# Design review: a minibinder against a bL12 C-terminal domain protein

The site posed a problem of mixed chemistry: exposed valine, leucine and isoleucine side chains lay among lysines on a largely helical surface. A binder had to cover the nonpolar patches while accommodating side chains that are greasy along their stems and positively charged at their tips. The target was a large ribosomal subunit protein bL12 C-terminal domain-containing protein from Protostomia.

Target sequence: MPMMGGVPVGSTESATTAAEDQQQQPTKSSFTVKLVKFDAAKKVPLIKEIKLLVPEMNLVQAKKFVESAPGNVKVDISKDEAEDIKKTLEAAGATIEIE

Starting binder, 64 residues: SKKELKEKLEKILEKYKGQLNEEDIDFAYDFRQILLAAYKEQGEEELIELFKEYIEEIIEMKNQ

Structure prediction before any mutation:
């Protein structure tokens, strides 16, 4: 005999789906620091900070990077590191987004 | 002074001009303007070193 009272529950197990409401993962451990824009009067300190943060960039590359904003300063880093970088770059006149 | 900084940066560029093409010289002048704009807020010696480093890096990148 087909089950009557359990059919709606068994076929549409929404309570279980609600328990599966973990698609939005709280475990984001990889962040990106994005330079959105900069203060033209503070371009020198910003270029210097970018060069320090990304040591594989030389001055020529760091200047081009800043002038090409928006652009990603660091990718795949921790939240704590991203926030430290944001604080440093904002002190140098940058507008930063952590993604 | 800003005038003294400008003269020092020009002297540095003159030293390297034989190793730079027209486009590189334009890049150097563009960076000189950025450094001069920072005169009041940055140390003069630091700005001079940044200019030298910038030009040397242009030359190094061309030798790659």
């Amino acid at each position: 005999m087909p089950m009557m009272g359990g059919v709606p529950v068994g076929s549409t197990e929404s309570a279980t789906t609600a328990a599966e409401d973990q698609q939005q993962q709280p475990t984001k451990s990889s962040f990106t620091v994005k330079l959105v824009k900069f203060d033209a009067a503070k371009k020198v300190p910003l270029i210097k900070e970018i060069k320090l943060l990304v040591p594989e960039m030389n001055l020529v590359q760091a200047k081009k990077f800043v002038e090409s904003a928006p652009g990603n300063v660091k990718v795949d880093i921790s939240k704590d590191e991203a926030e430290d970088i944001k604080k440093t770059l904002e002190a140098a006149g940058a507008t930063i987004e952590i993604e | 002074s800003k005038k003294e900084l400008k003269e020092k940066l020009e002297k540095i560029l003159e030293k390297y001009k034989g190793q730079l093409n027209e486009e590189d010289i334009d890049f150097a002048y563009d960076f000189r303007q950025i450094l001069l704009a920072a005169y009041k807020e940055q140390g003069e010696e630091e700005l001079i070193e940044l200019f030298k480093e910038y030009i040397e890096e242009i030359i190094e990148m061309k030798n790659q």

All structures and outcomes described here were computed rather than measured, and real binding may differ.

The binder faced the target with helices 2 and 3. Helix 2 lay against target K43, V44 and K63, while helix 3 reached target K48, K51, N58, L59, V60 and K63. Each variant was made from the template, meaning the best design up to that point.

## The helical face over target L59, V60 and K63

The first variant was F31W+L47F+Y54L. Binder F31 had rested against target K63, L47 had grazed target V44, and Y54 had covered target L59, V60 and K63. Engineered into the template, these substitutions greatly loosened predicted binding. No reliable bound arrangement emerged, so the loss could not be traced to any one of them.

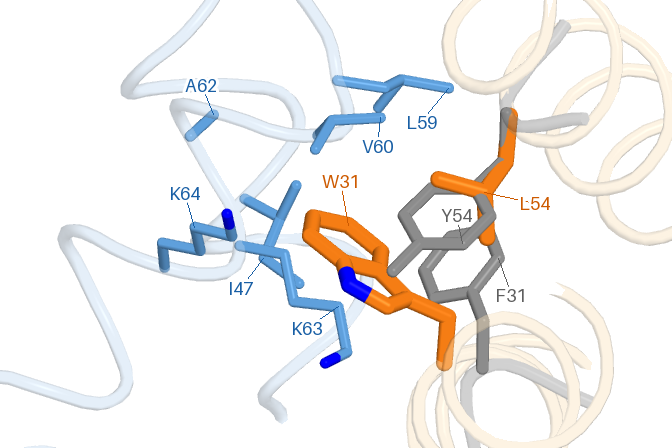
F31W and Y54L overlaid on the template's pose near target L59, V60 and K63, with old side chains gray, new ones orange and target residues blue. Dashes in these pictures mark polar contacts in a single prediction; the text counts only contacts that most of the models share.

F31W+E57M altered the same phenylalanine along with binder E57, which had touched target N58 and L59 and hydrogen-bonded to the backbone of target L59 and V60. Placed in the template, the pair shifted modelled binding very unfavorably. The binder's position became uncertain. Methionine cannot reproduce a carboxylate's hydrogen bonds, although the bulkier tryptophan may also have contributed.

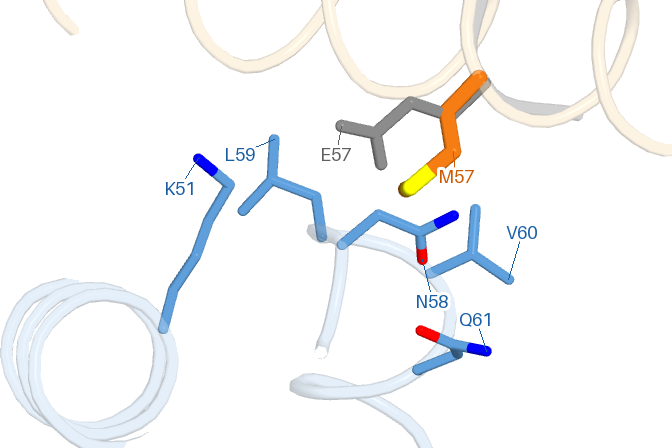
E57M overlaid on the template's pose beside target N58, L59 and V60.

F31Y+L47N added a hydroxyl to the ring beside target K63 and put an amide in place of the leucine near target V44. With both, the binder's predicted hold loosened sharply, and no dependable complex was found. Added polarity may have suited these nonpolar positions poorly.

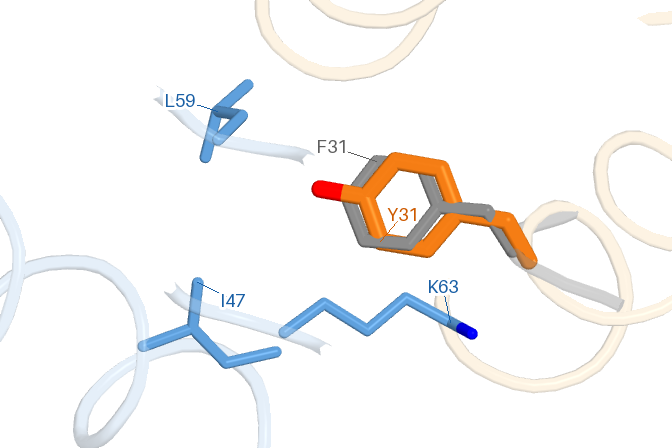
F31Y superimposed on the template's pose near target I47, L59 and K63.

I34L+Y54V+E57P changed binder I34, which had lain against target K43 and K63, and the tyrosine and glutamate that met target L59 and V60. Computed binding afterward was much reduced, with no trustworthy placement. Proline probably disturbed helix 3 besides removing the hydrogen bonds to the target, but its effect was not isolated.

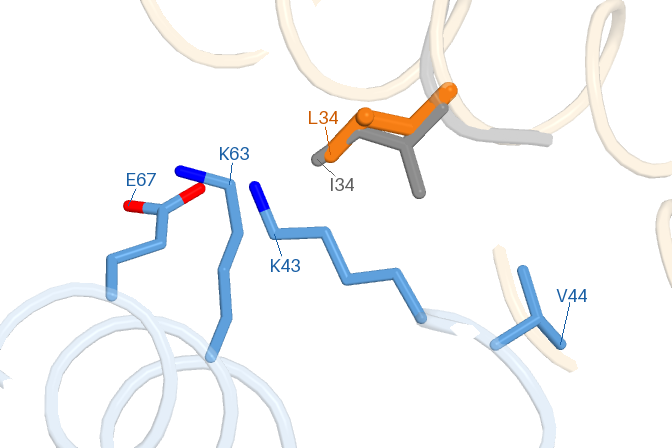
I34L overlaid on the template's pose among target K43, V44, K63 and E67.

In L35I+E53D, the old leucine had brushed target V44, and the glutamate had formed a salt bridge with target K51 while touching target L59. Under these substitutions, expected affinity fell steeply. The binding geometry was unresolved, leaving no contacts to explain why such conservative changes cost so much.

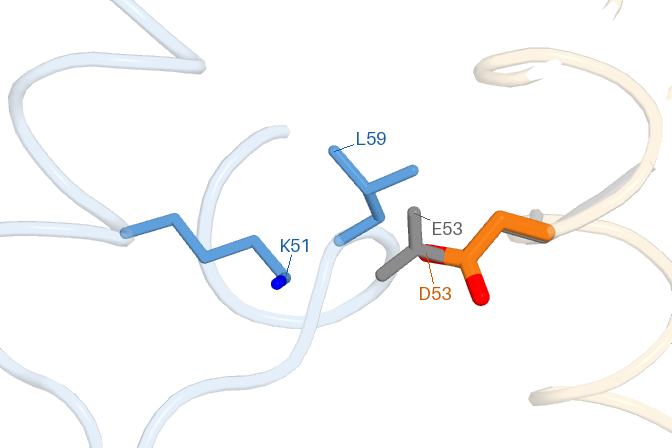
E53D superimposed on the template's pose beside target K51 and L59.

K52R+M61E replaced a lysine with no stable target contact and a methionine that had leaned on target V60. Built into the template, the pair markedly loosened predicted binding, and the binder could not be placed with confidence. Putting a charge beside the valine was a plausible cause.

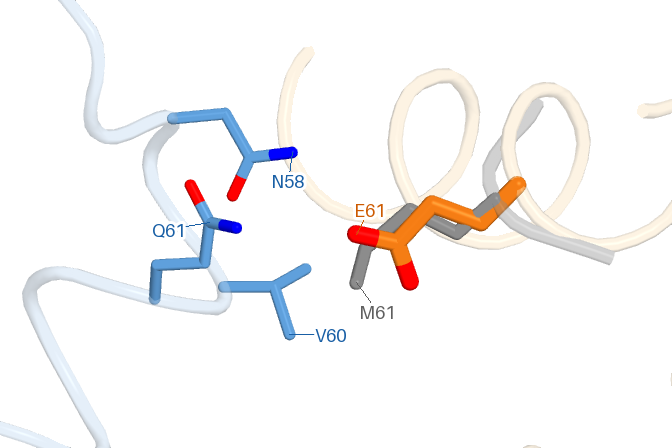
M61E overlaid on the template's pose near target N58, V60 and Q61.

D26A+R32M+Y54F removed two helix 2 charges that had no steady target partner, plus the hydroxyl of the ring over target L59, V60 and K63. Introduced together, they shifted modelled binding favorably. F54 kept the tyrosine's contacts, and binder F27 newly settled against target V60, K63 and K64. The hydroxyl therefore seemed dispensable, though no single substitution could be credited with the gain. This variant became the template.

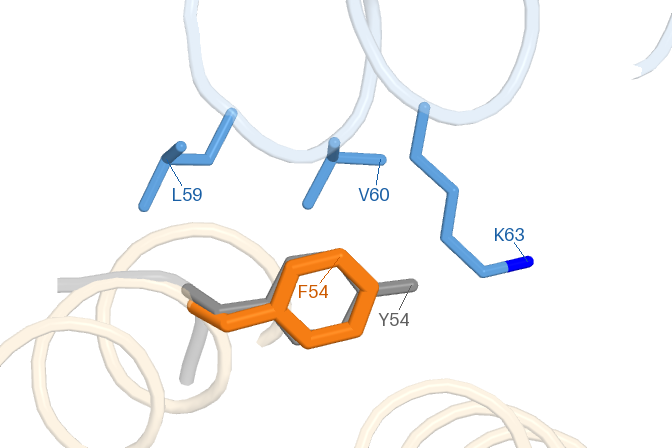
Y54F against target L59, V60 and K63.

F31V+A37V+E53P replaced the ring on target K63, an alanine just reaching target A41, and the glutamate at target K51 and L59. With these, the computed hold weakened greatly, and no credible pose remained. Losing the ring and putting proline within helix 3 were both possible causes.

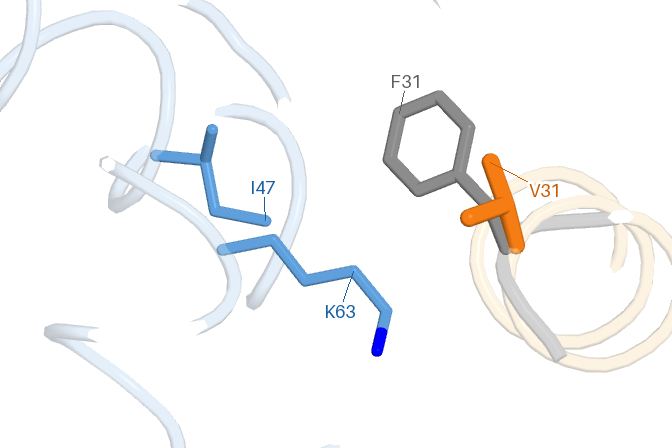
F31V superimposed on the template's pose near target I47 and K63.

## The flanks at target N58 and K48

F27L+E57D shrank two binder residues: F27, on target V60, K63 and K64, and E57, hydrogen-bonded to the backbone of target L59 and V60. Predicted binding afterward was improved. L27 only skimmed target V60 and K63, while D57 retained contact with target N58 and the hydrogen bond to target L59. The sparser contacts did not explain the gain, although a shorter side chain may lose less freedom on binding. Both substitutions were carried forward.

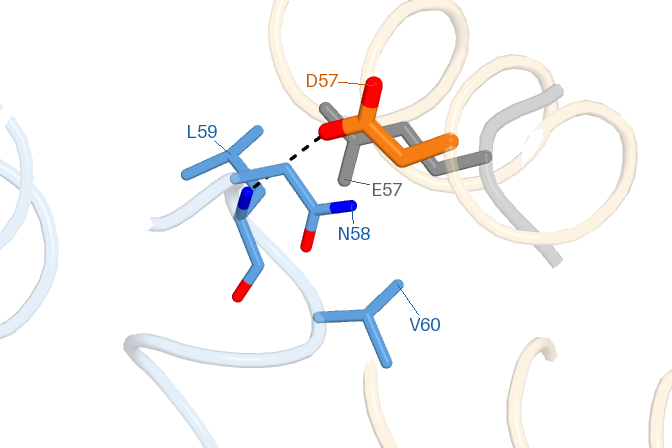
E57D beside target N58, L59 and V60.

E46K+L47F+I58V reversed the charge that had paired with target K48 and changed residues lightly touching target V44 and V60, respectively. Under this combination, modelled affinity moved far downward. The binder shifted: K46 and F47 had no steady contacts, V58 met target V44, and binder Q42 left that valine. Replacing a salt bridge with like charges may have driven the rearrangement.

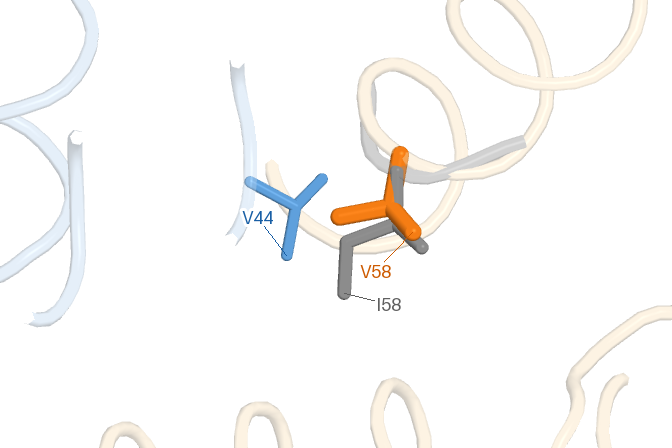
I58V near target V44, with the old binder overlaid on the new pose.

## The lysines at target positions 43, 51 and 63

K11R+I34D combined a helix 1 position lacking stable target contact with the isoleucine against target K43 and K63. Engineered into the template, it greatly loosened predicted binding. D34 formed salt bridges with both lysines but sat near the like charge of target E67, and binder Q42 lost target V44. In this background, the new charge pairs apparently failed to offset that repulsion and the reduced nonpolar packing.

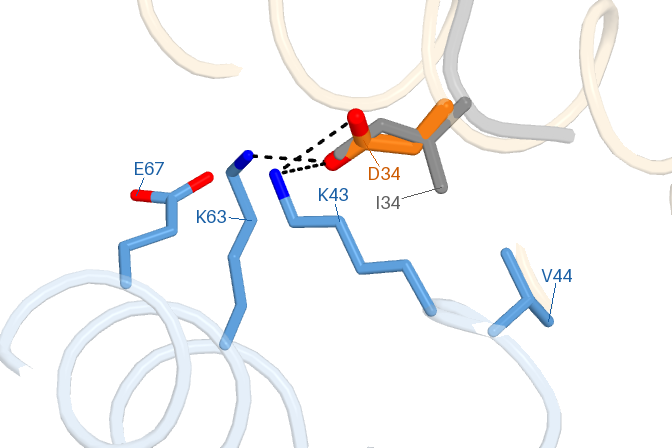
I34D among target K43, V44, K63 and E67.

K3M+E53Q changed another helix 1 lysine without a steady partner and neutralized the glutamate at target K51 and L59. Placed in the template, the pair shifted computed binding favorably. Q53 stayed against target L59 without the salt bridge, and M3 made no lasting contact. That bridge thus appeared unnecessary, although the contacts did not reveal the source of the gain. Both substitutions joined the template.

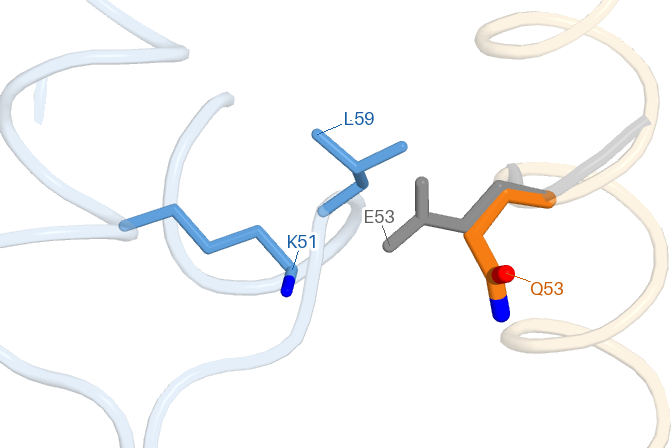
E53Q beside target K51 and L59.

K17R+I34D again replaced the isoleucine on target K43 and K63, this time with a different noncontacting helix 1 lysine. The binder's predicted hold was about unchanged, and the template was retained. D34 again bridged both target lysines near target E67, while binder L35 gained contact with target V44 as Q42 lost it. That packing, or the now neutral binder position 53, may have made the extra acid tolerable.

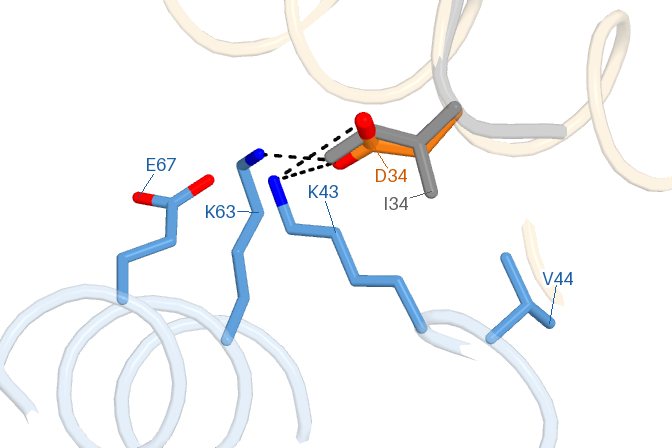
I34D with target K43, V44, K63 and E67 around it.

## The surface from target V44 to L59

K6R+E41Q+Q42F changed two residues without stable target contacts and the loop glutamine resting on target V44. Modelled binding afterward was essentially the same, so none was kept. Q41 hydrogen-bonded to the backbone of target A41, and F42 covered target V44 and P45. Extra contacts at this edge brought no evident net benefit.

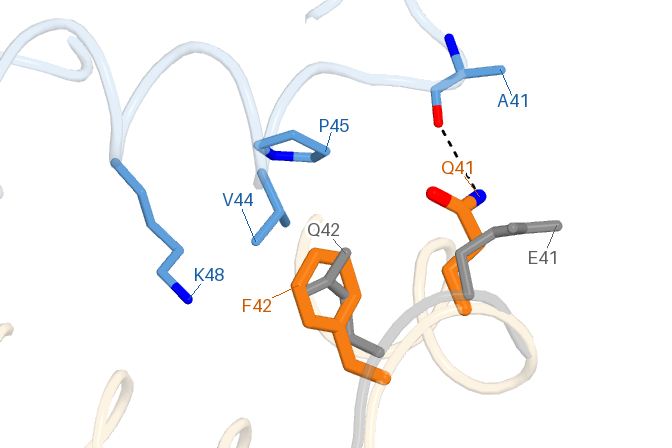
Q42F and E41Q near target A41, V44 and P45.

I34D+Q53E placed acids where isoleucine had met target K43 and K63 and glutamine had met target L59. Under this pair, expected affinity dropped sharply. The binder sat differently: D34 touched target N58 and hydrogen-bonded to the backbone of target L59, E53 paired with target K63 near target E67, and Q42 left target V44. Both variants carrying D34 with E53 had now fared badly, suggesting that these acids were poorly tolerated together.

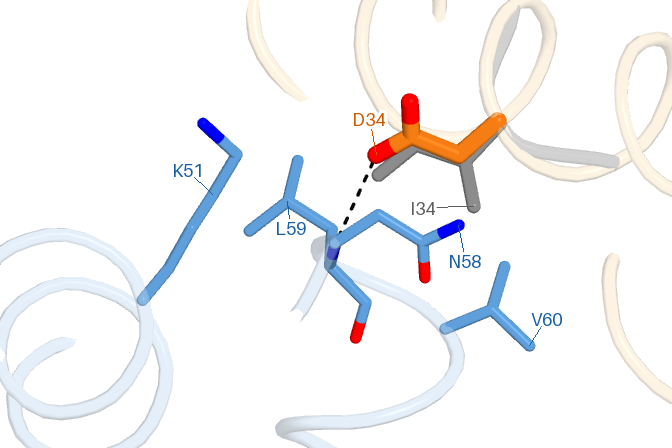
I34D near target N58 and L59, with the old binder overlaid on the new pose.

L35A+L50N replaced one leucine at the fringe of target V44 and another lying on target K48 and L59. Built into the template, the substitutions severely loosened predicted binding and left no well-defined complex. Lost nonpolar surface, at the interface or between the binder's helices, was the likely reason.

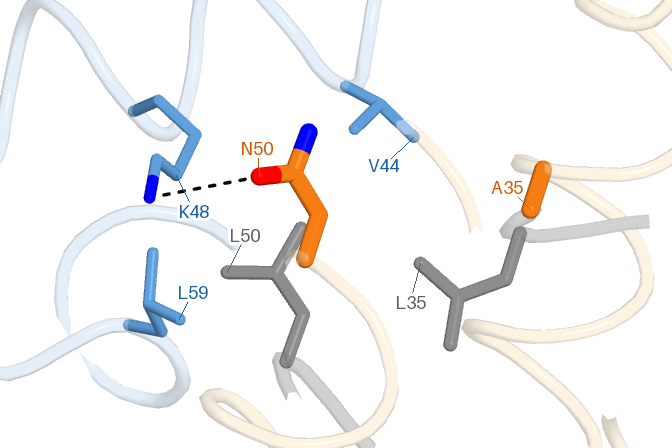
L50N and L35A overlaid on the template's pose near target V44, K48 and L59.

F31L+I34V trimmed two residues that had touched target K63, the isoleucine also reaching target K43. Placed in the template, they shifted computed binding strongly for the worse. L31 still met target K63, but V34 reached only target K43. Side-chain size and shape here seemed to matter beyond nonpolar character alone.

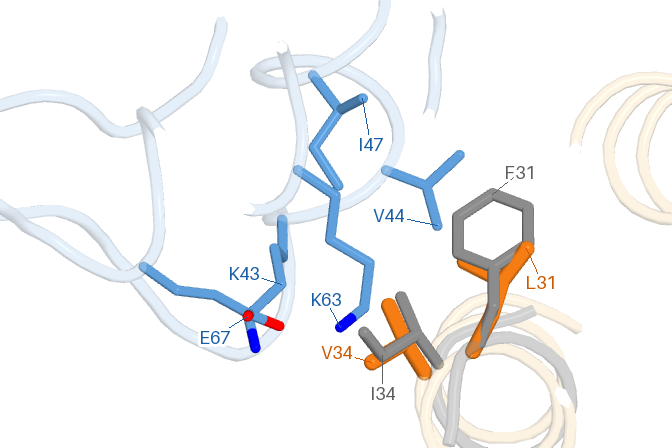
I34V and F31L among target K43, V44, I47 and K63.

## The whole interface

The best design was the template produced by K3M+E53Q. It carried K3M+D26A+F27L+R32M+E53Q+Y54F+E57D and was predicted to bind far better than the starting binder.

Final sequence: SKMELKEKLEKILEKYKGQLNEEDIALAYDFMQILLAAYKEQGEEELIELFKQFIEDIIEMKNQ

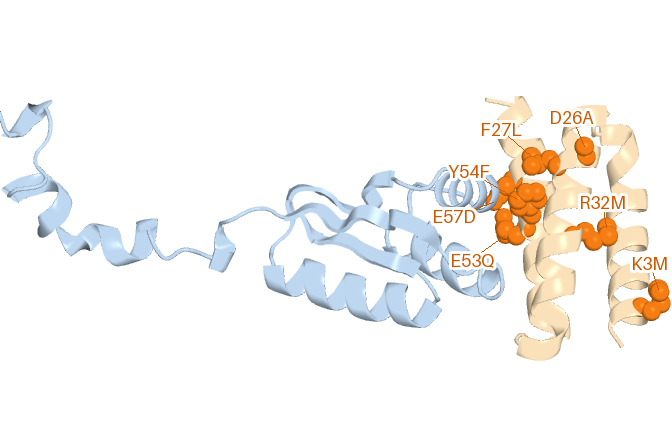
The final complex, with the target pale blue, the binder pale orange and side chains that differ from the start as orange spheres.

The predictions favored a nonpolar binder face covering both hydrophobic residues and lysine stems: F31 on target K63, I34 on target K43 and K63, L50 on target K48 and L59, F54 across target L59, V60 and K63, and M61 on target V60. Binder A38 and Q42 covered target V44.

Around that face, the favored design used acids with specific partners. Binder D30 paired with target K63, though it was never varied, E46 paired with target K48, and the short D57 accepted a backbone hydrogen bond from target L59. Neutral glutamine sufficed at binder position 53.

The predictions disfavored variants that replaced binder F31, put proline in helix 3, made positions 50 or 61 polar, reversed the charge at 46, or combined acids at 34 and 53. Every variant carried several substitutions, so each of these preferences remained an inference.